# Nanobody design review: a Shewanella DUF2057 family protein

Target, the DUF2057 family protein from Shewanella: MKAQHIVLYSILLLMASQVQGASLSVGDNLKIESINGQRVNAQEVELKEGIHMVALKFSDFYVINAEDSGWVRSEPLFTRVQIEQGEAVMLQTHPLHSEEEAQEFLEDPVVNLVSNKRADGRQMLMNQSQIVTHLLQGK

Starting nanobody, numbered sequentially along the chain: QVQLVESGGGLVQVGGSLRLSCVVSGSITSGYIIGWYRQAPGKRREMVADILSRGRKLYAGSVKGRFTISRDNAKKTSYLQMNNVKPEDTGVYYCRLITLGDYWGQGTQVTVSS

Computed backbone of the complex, before any changes:
């Protein structure tokens, strides 16, 4: 046990010491689907500093009453995240307590941006049609 | 480059009214959220009112029924109409614009006197 534990611990430490940059994570009702067009499907990713186009998916389960319940899921929702070196950023929804609140959230989704290096902010999430229109109008 | 400039702050008596304006300049795309936040002395900045990208308006419970947010898209201006003001409404009021970016104005002071 000691020898195997020490070697595994040393390997993990070496791998951790080689990892640099920032991180992006999301709350439990979100998943990071892609970063800059590359599929990742994760709750947390390490990223280099800079601007990243992030696609998220919302998925949560709501109990309506004793006999009714259901999933609320979104299409991919896009946003742009600027990350500083060494920054940990988390994107999360405000508390959503019912299917109705989740559906209202999805009609005009905005998430909170929480950071260890800068003041908390908010990020608008855009569906594919909106993000394409936004990019074409912004060049 | 997006810039936000607030105006209309000042001294107002309890129960009075005041109208704040926020002019947005620079290149902005369609589909943005614009709103008002405030910071009282010794407190954290809090949301007062938002207009979401599709036009839905949200208000903090403490101002609902007293404040009205609006915007004039042609003038790129948002307004916060403050009616029946109370001492707890005193603070610096900030305009905020949310797109894929997050922008703040410099703030305008509102002081409610008895």
């Amino acid at each position: 046990m000691k020898a195997q534990h020490i070697v595994l611990y040393s390997i993990l430490l070496l791998m951790a010491s080689q990892v640099q940059g920032a991180s992006l994570s999301v709350g439990d009702n979100l998943k990071i689907e892609s970063i800059n067009g590359q599929r990742v499907n994760a709750q947390e990713v390490e990223l280099k500093e800079g601007i990243h186009m992030v696609a998220l998916k919302f998925s949560d389960f709501y109990v309506i009453n004793a006999e009714d319940s259901g999933w609320v899921r979104s299409e991919p929702l896009f946003t742009r995240v600027q990350i500083e070196q060494g920054e940990a950023v988390m994107l999360q929804t405000h508390p959503l307590h019912s299917e109705e609140e989740a559906q209202e959230f999805l009609e005009d989704p905005v998430v909170n941006l929480v950071s260890n290096k800068r003041a908390d902010g908010r990020q608008m999430l855009m569906n594919q049609s909106q993000i394409v229109t936004h990019l074409l109008q912004g060049k | 480059q997006v810039q936000l400039v607030e105006s209309g702050g000042g001294l107002v008596q309890v129960g009075g009214s005041l109208r704040l304006s926020c002019v947005v300049s620079g290149s902005i795309t369609s589909g943005y959220i614009i709103g008002w936040y405030r910071q009282a002395p010794g407190k954290r900045r809090e949301m007062v009112a938002d207009i979401l990208s599709r036009g839905r308006k949200l208000y903090a419970g403490s101002v609902k029924g007293r404040f009205t947010i609006s915007r004039d898209n042609a003038k790129k201006t948002s307004y916060l109409q403050m009616n029946n003001v109370k001492p707890e409404d005193t603070g610096v009021y900030y305009c905020r614009l949310i797109t894929l970016g997050d922008y703040w104005g410099q703030g305008t002071q509102v002081t409610v006197s008895s």

All structures and binding outcomes here are computed predictions, not measurements.

## G31R/I98H/L100F

For this binder, G31R/I98H/L100F is predicted to help binding. In CDR1, G31 only grazes the target, whereas R31 forms a salt bridge with target D108, hydrogen-bonds to the backbone of P109 and L125, and rests against M124. In CDR3, H98 gives up the isoleucine's packing on target R122, keeps Q123 and M124, and adds a hydrogen bond to the M124 backbone. F100 retains the leucine's contacts with target T79, R80, M126, I131 and H134 and also reaches M53, though a backbone hydrogen bond to Q123 is lost.

The pose shifts too: binder R54 gains a salt bridge to target E107 and binder L58 meets target R122, while binder T29 and Y37 lose hydrogen bonds. No single mutation can take the credit. This candidate becomes the template, the design on which further mutations are made.

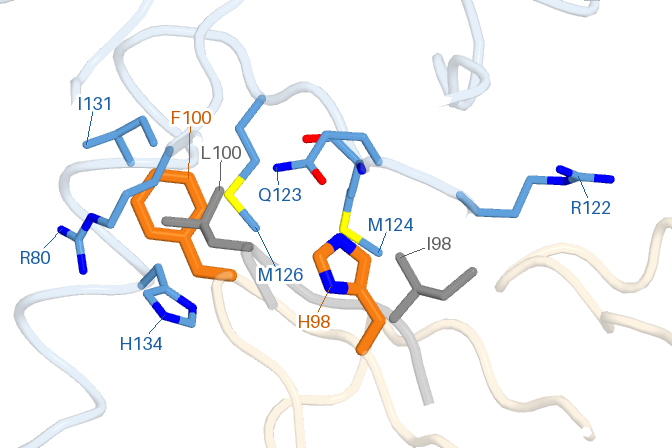
L100F and I98H, with old side chains in gray, new ones in orange, and target residues, including R80, M124, I131 and H134, in blue. These views use one predicted model apiece and draw its polar contacts as dashes; the description keeps to bonds found in a majority of the models.

## R31I/L52Y/R96F

Comparing R31I/L52Y/R96F with the template, predicted binding strongly favors the template. Isoleucine cannot reproduce R31's salt bridge to target D108, and phenylalanine cannot replace R96's hydrogen bond to the target R122 backbone. Tyrosine adds bulk where L52 just brushes target V110. The candidate has no reliable modeled pose, so blaming the lost polar contacts is an inference.

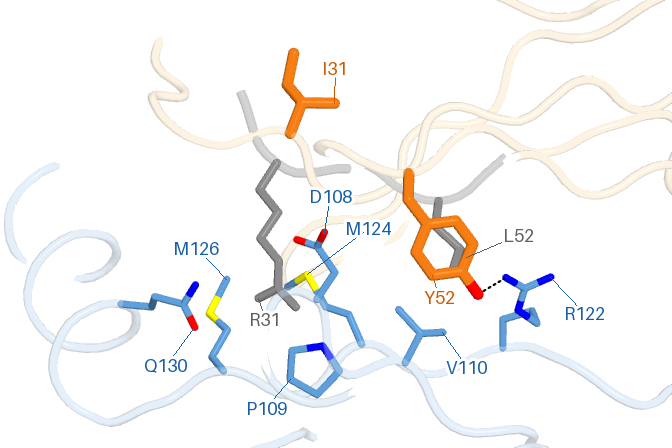
R31I and L52Y near target D108, P109, V110 and M124.

## I33A/R54Y

The predicted binding call for I33A/R54Y is a large loss. In the template, I33 lies against target V110 and M124, while R54 engages both the charge and the backbone of target E107. Alanine probably leaves the hydrophobic patch underfilled, and tyrosine cannot form the salt bridge. The binder's placement is uncertain, and the two effects cannot be separated.

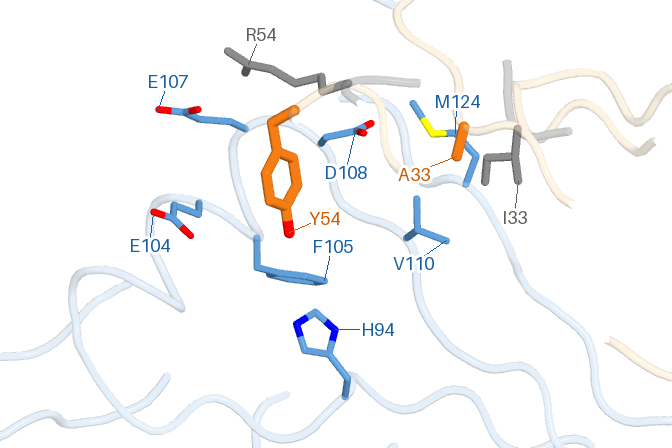
R54Y and I33A with target E107, D108, V110 and M124.

## R31Y/L52W

If the binder takes on R31Y/L52W, its engagement with the target is expected to be severely impaired. No dependable pose emerges. Once again the arginine that pairs with target D108 is removed while an aromatic ring is introduced near target V110, so lost charge pairing, crowding or both could be responsible.

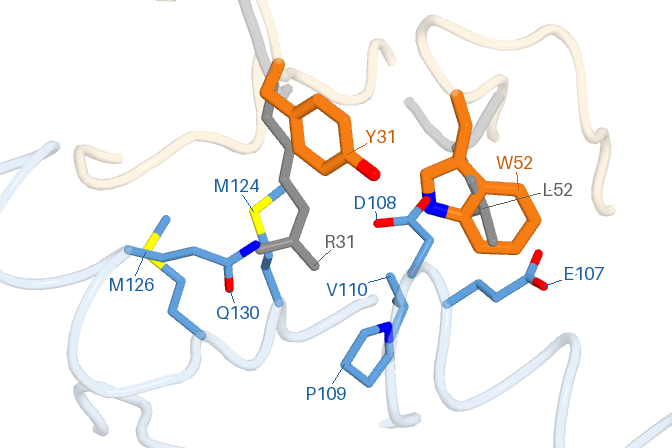
R31Y and L52W overlaid on the template's pose, near target D108, P109, V110 and M124.

## S53D/R54M

The S53D/R54M form of the binder is predicted to grip the target less tightly. S53 hydrogen-bonds to target D108, which D53 hardly contacts. M54 still leans on target D108 but loses the arginine's salt bridge and hydrogen bond to E107. Binder R31 also loses its bond to the target P109 backbone. Removing a positive charge and adding a negative one plausibly suits this acidic stretch poorly.

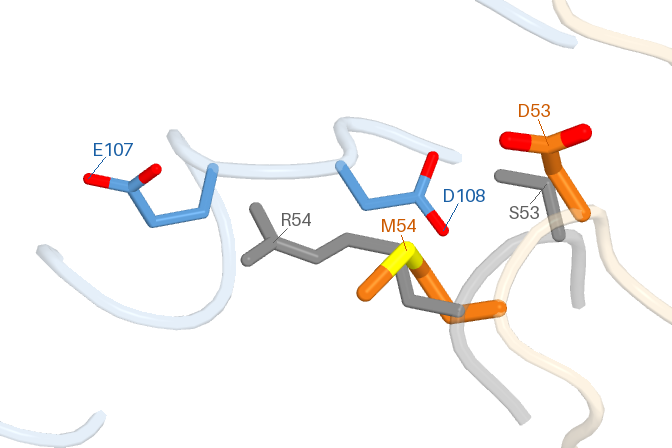
R54M and S53D beside target E107 and D108.

## D50S

Relative to the template, D50S greatly weakens the predicted association. D50, in CDR2, lies against target R122 and forms a salt bridge with it. Serine is shorter and uncharged, and the candidate cannot be placed with confidence. Because this mutation stands alone, it ties the loss directly to position 50, most likely through that salt bridge.

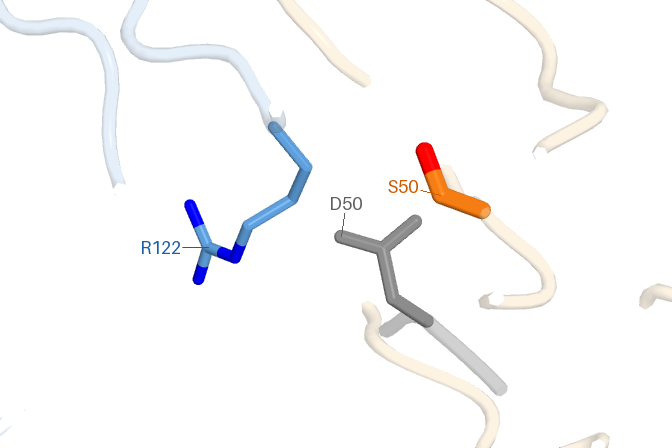
D50S beside target R122.

## R56I/H98L

For this binder, R56I/H98L is predicted to hinder binding sharply. R56 only skims target H94, whereas H98 sits against target Q123 and M124 and hydrogen-bonds to the M124 backbone. A leucine side chain cannot make that bond, which makes H98L the more obvious suspect. With no trustworthy pose and neither mutation tried alone, R56I may also contribute.

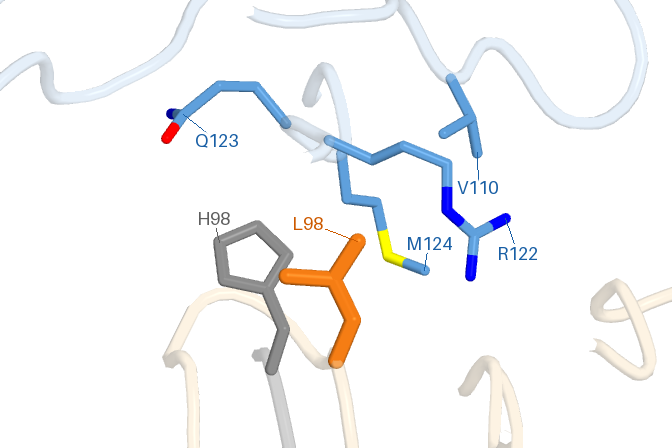
H98L with target V110, R122, Q123 and M124.

## I33P/R54K

Between I33P/R54K and the template, the computed advantage goes to the template by a wide margin. Proline may distort the backbone where I33 covers target V110 and M124. Lysine keeps the charge of R54 but may not match its hydrogen-bond geometry at target E107. The pose is unresolved, so both explanations are tentative.

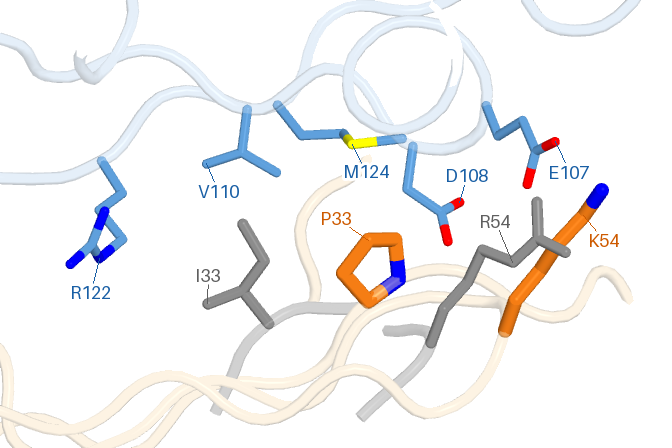
R54K and I33P near target E107, D108, V110 and M124.

## Y32F/I33G

The binding prediction for Y32F/I33G is a heavy loss, without a credible pose. Y32 makes only marginal contact with target M124, and phenylalanine preserves its ring. Glycine removes the entire side chain that meets target V110 and M124. Together with the alanine and proline candidates, this suggests that binder position 33 needs a branched hydrophobic residue, though each carries a second mutation.

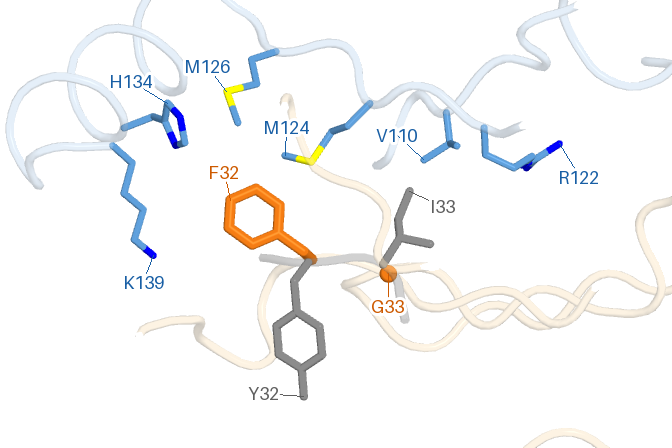
I33G and Y32F with target V110, R122, M124 and M126.

## L58F

With L58F, the binder's modeled engagement with the target is enhanced. Both side chains at this CDR2 position rest on target R122, but a flat aromatic ring may suit the guanidinium group better, perhaps through a cation–π interaction. The gain comes despite the loss of binder S53's hydrogen bond to target D108. L58F joins the template.

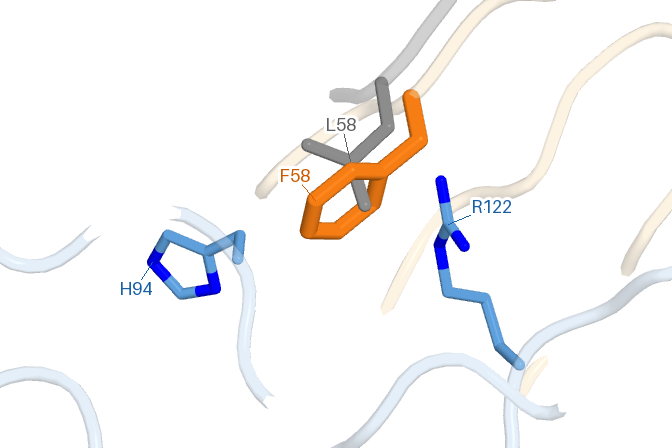
L58F beside target H94 and R122.

## D50A/R54Y/R56L

The D50A/R54Y/R56L form is expected to hold the target far less tightly. It strips CDR2 of the side chains that form salt bridges with target R122 and E107, along with R56, which in this template hydrogen-bonds to target H94. No reliable complex is obtained. Given the D50S result, losing the aspartate could be enough to explain the outcome.

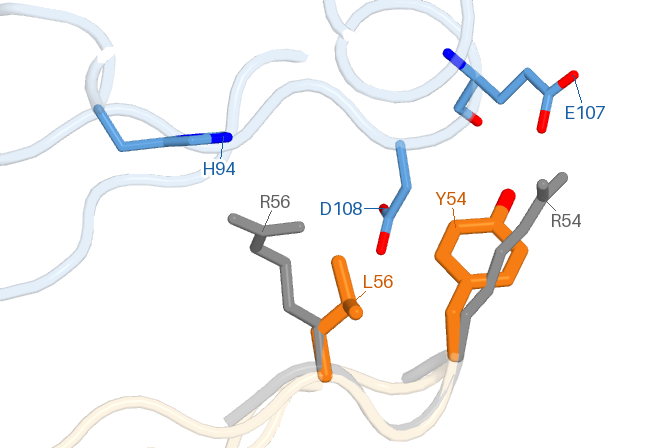
R54Y and R56L overlaid on the template's pose, with target H94, E107 and D108.

## T29S

Relative to the template, T29S leaves the predicted association essentially unaltered. T29, in CDR1, lightly touches target H134 and Q137, and serine keeps only a faint contact with Q137. The threonine methyl group appears to contribute little, and the template keeps T29.

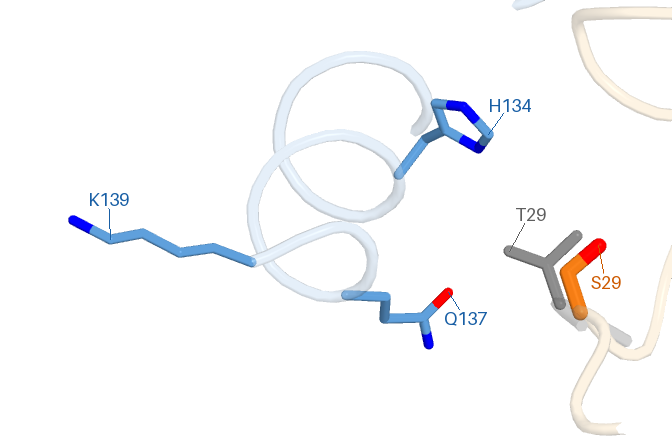
T29S near target H134, Q137 and K139.

## S27D

For this binder, S27D is predicted to be binding-neutral. Serine and aspartate both sit at the edge of contact with target K139. No salt bridge forms, so a nearby opposite charge seems insufficient here. The mutation is not carried forward.

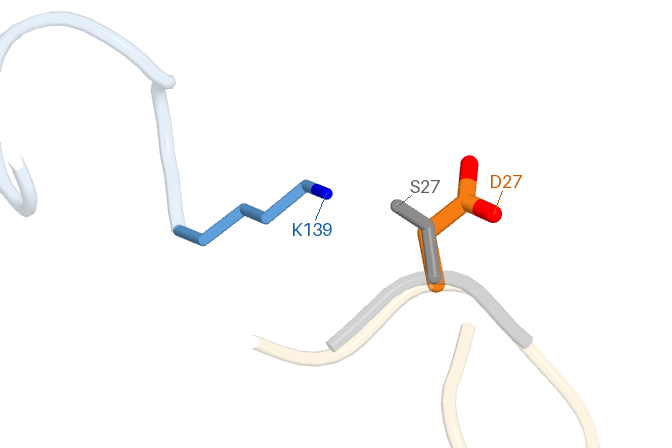
S27D beside target K139.

## T99N/G101F

Set against the template, T99N/G101F has the advantage in predicted binding. In CDR3, T99 only grazes target M124, M126 and H134, and G101 scarcely reaches target R80. N99 now settles against target H134, and F101 spreads over target R80, H134 and K139. Filling this loosely occupied area probably outweighs binder R54's lost packing on target E107. Neither mutation is tested alone, and both enter the template.

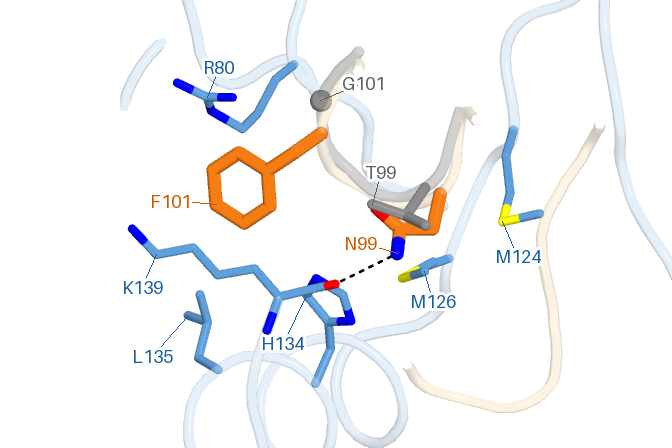
T99N and G101F with target R80, M126, H134 and K139.

## T29Q/I33V

The computed binding call for T29Q/I33V is a gain. T29, which by now lies against target H134, gives way to a longer glutamine that contacts and hydrogen-bonds to target Q137. V33 keeps the isoleucine's packing on target V110 and R122 but gives up M124. Meanwhile binder N99 picks up target M124, and binder R54 regains its packing on target E107. Valine apparently preserves enough branched hydrophobic surface, although either mutation could drive the gain. Both are carried forward.

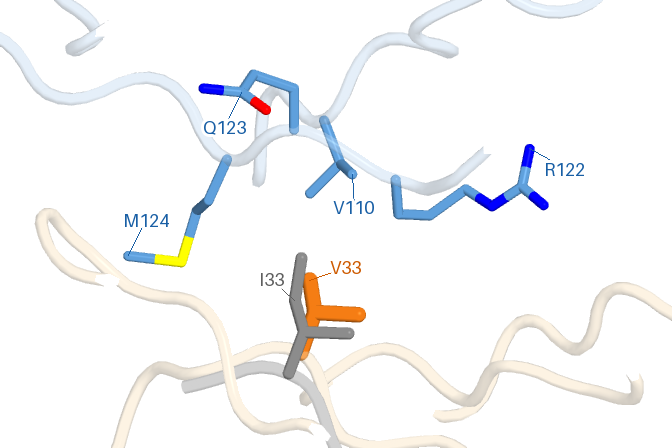
I33V with target V110, R122, Q123 and M124.

## F58T

If the binder takes on F58T, its engagement is expected to be impaired. Threonine trades the ring's packing on target R122 for a hydrogen bond to the same residue. Binder R54 and F100 also lose packing on target E107 and T79, respectively. As with L58F, the result suggests that broad aromatic contact serves this position well. The template keeps F58.

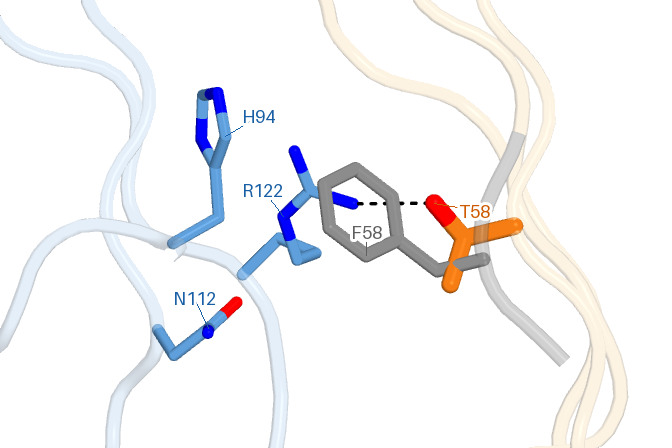
F58T near target H94, N112 and R122.

## L52T/F100L

The L52T/F100L form is predicted to grip the target about as tightly as the template. T52 rests on target V110, as L52 now does. L100 loses the ring's contacts with target M53 and T79 but keeps R80, M126, I131 and H134, adding L135 and a hydrogen bond from its own backbone to R80. The site seems to accept either large hydrophobic residue, hinting that L100F may not be the main source of the first candidate's gain. Neither mutation is kept.

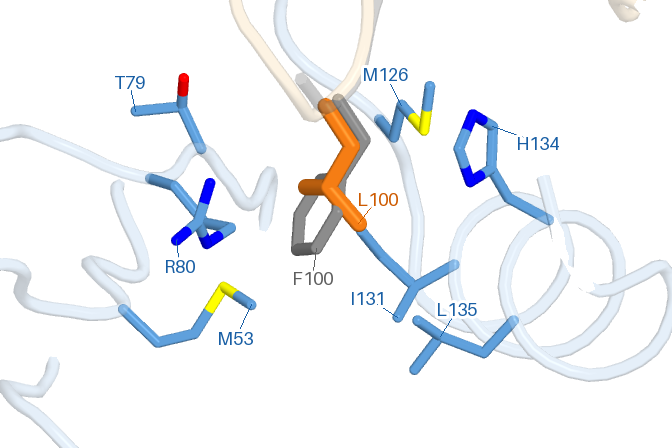
F100L among target M53, T79, R80, M126, I131, H134 and L135.

## Q29H

Relative to the template, Q29H makes little difference to the modeled association. Histidine gives up the glutamine's hydrogen bond and packing with target Q137, and only brushes T133, H134 and Q137. Binder F100 also loses its packing on target H134. The contacts do not explain why these losses cost so little. The template keeps Q29.

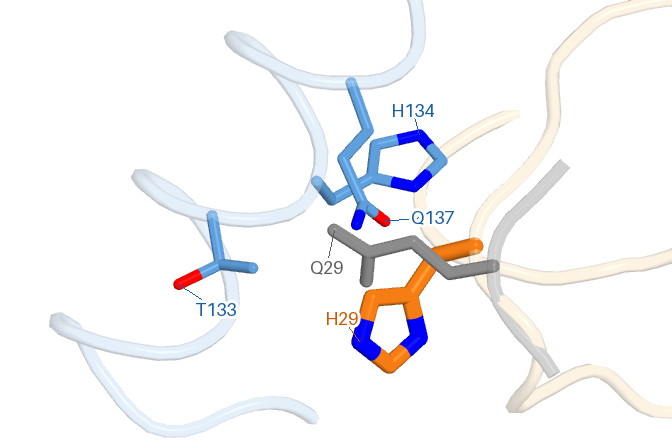
Q29H near target T133, H134 and Q137.

## T29Q/G31R/I33V/L58F/I98H/T99N/L100F/G101F

The best design carries these eight mutations. Its predicted binding is far better than the starting nanobody's, and its interface is modeled with confidence.

Final sequence: QVQLVESGGGLVQVGGSLRLSCVVSGSIQSRYVIGWYRQAPGKRREMVADILSRGRKFYAGSVKGRFTISRDNAKKTSYLQMNNVKPEDTGVYYCRLHNFFDYWGQGTQVTVSS

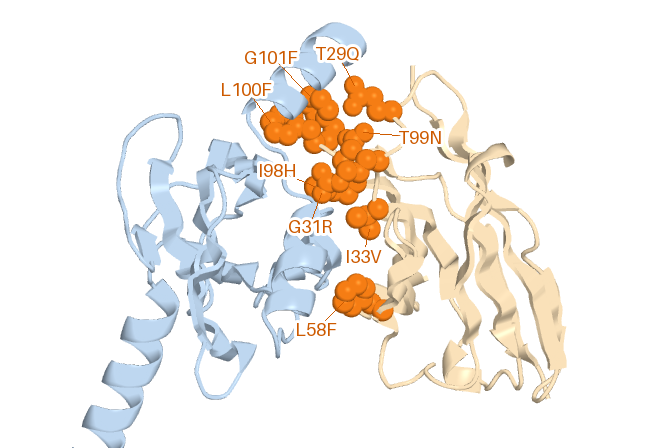
The whole final complex, with the target in pale blue, the binder in pale orange, and side chains that differ from the start as orange spheres.

## What the predictions favor

The predictions favor a binder that surrounds target R122, with an aspartate at binder position 50 for the salt bridge and an aromatic ring at 58 for packing. Single mutations support both choices. They also favor arginines at binder positions 31 and 54, facing target D108 and E107, and the hydrogen bonds from binder R96 and H98 to the backbone of target R122 and M124, although that evidence comes from combined mutations.

For nonpolar contact, the preferred binder has valine or isoleucine at 33 against target V110, and phenylalanine or leucine at 100 against target M126 and I131. Binder N99 and F101 together extend the coverage around target R80 and H134. Binder positions 27 and 29 look permissive, and 52 accepts leucine or threonine.

The predictions argue against removing binder D50 or shrinking F58. More tentatively, they disfavor replacing R31, R54, R56, R96 or H98, an acidic residue at 53, bulky aromatics at 52, and glycine, alanine or proline at 33.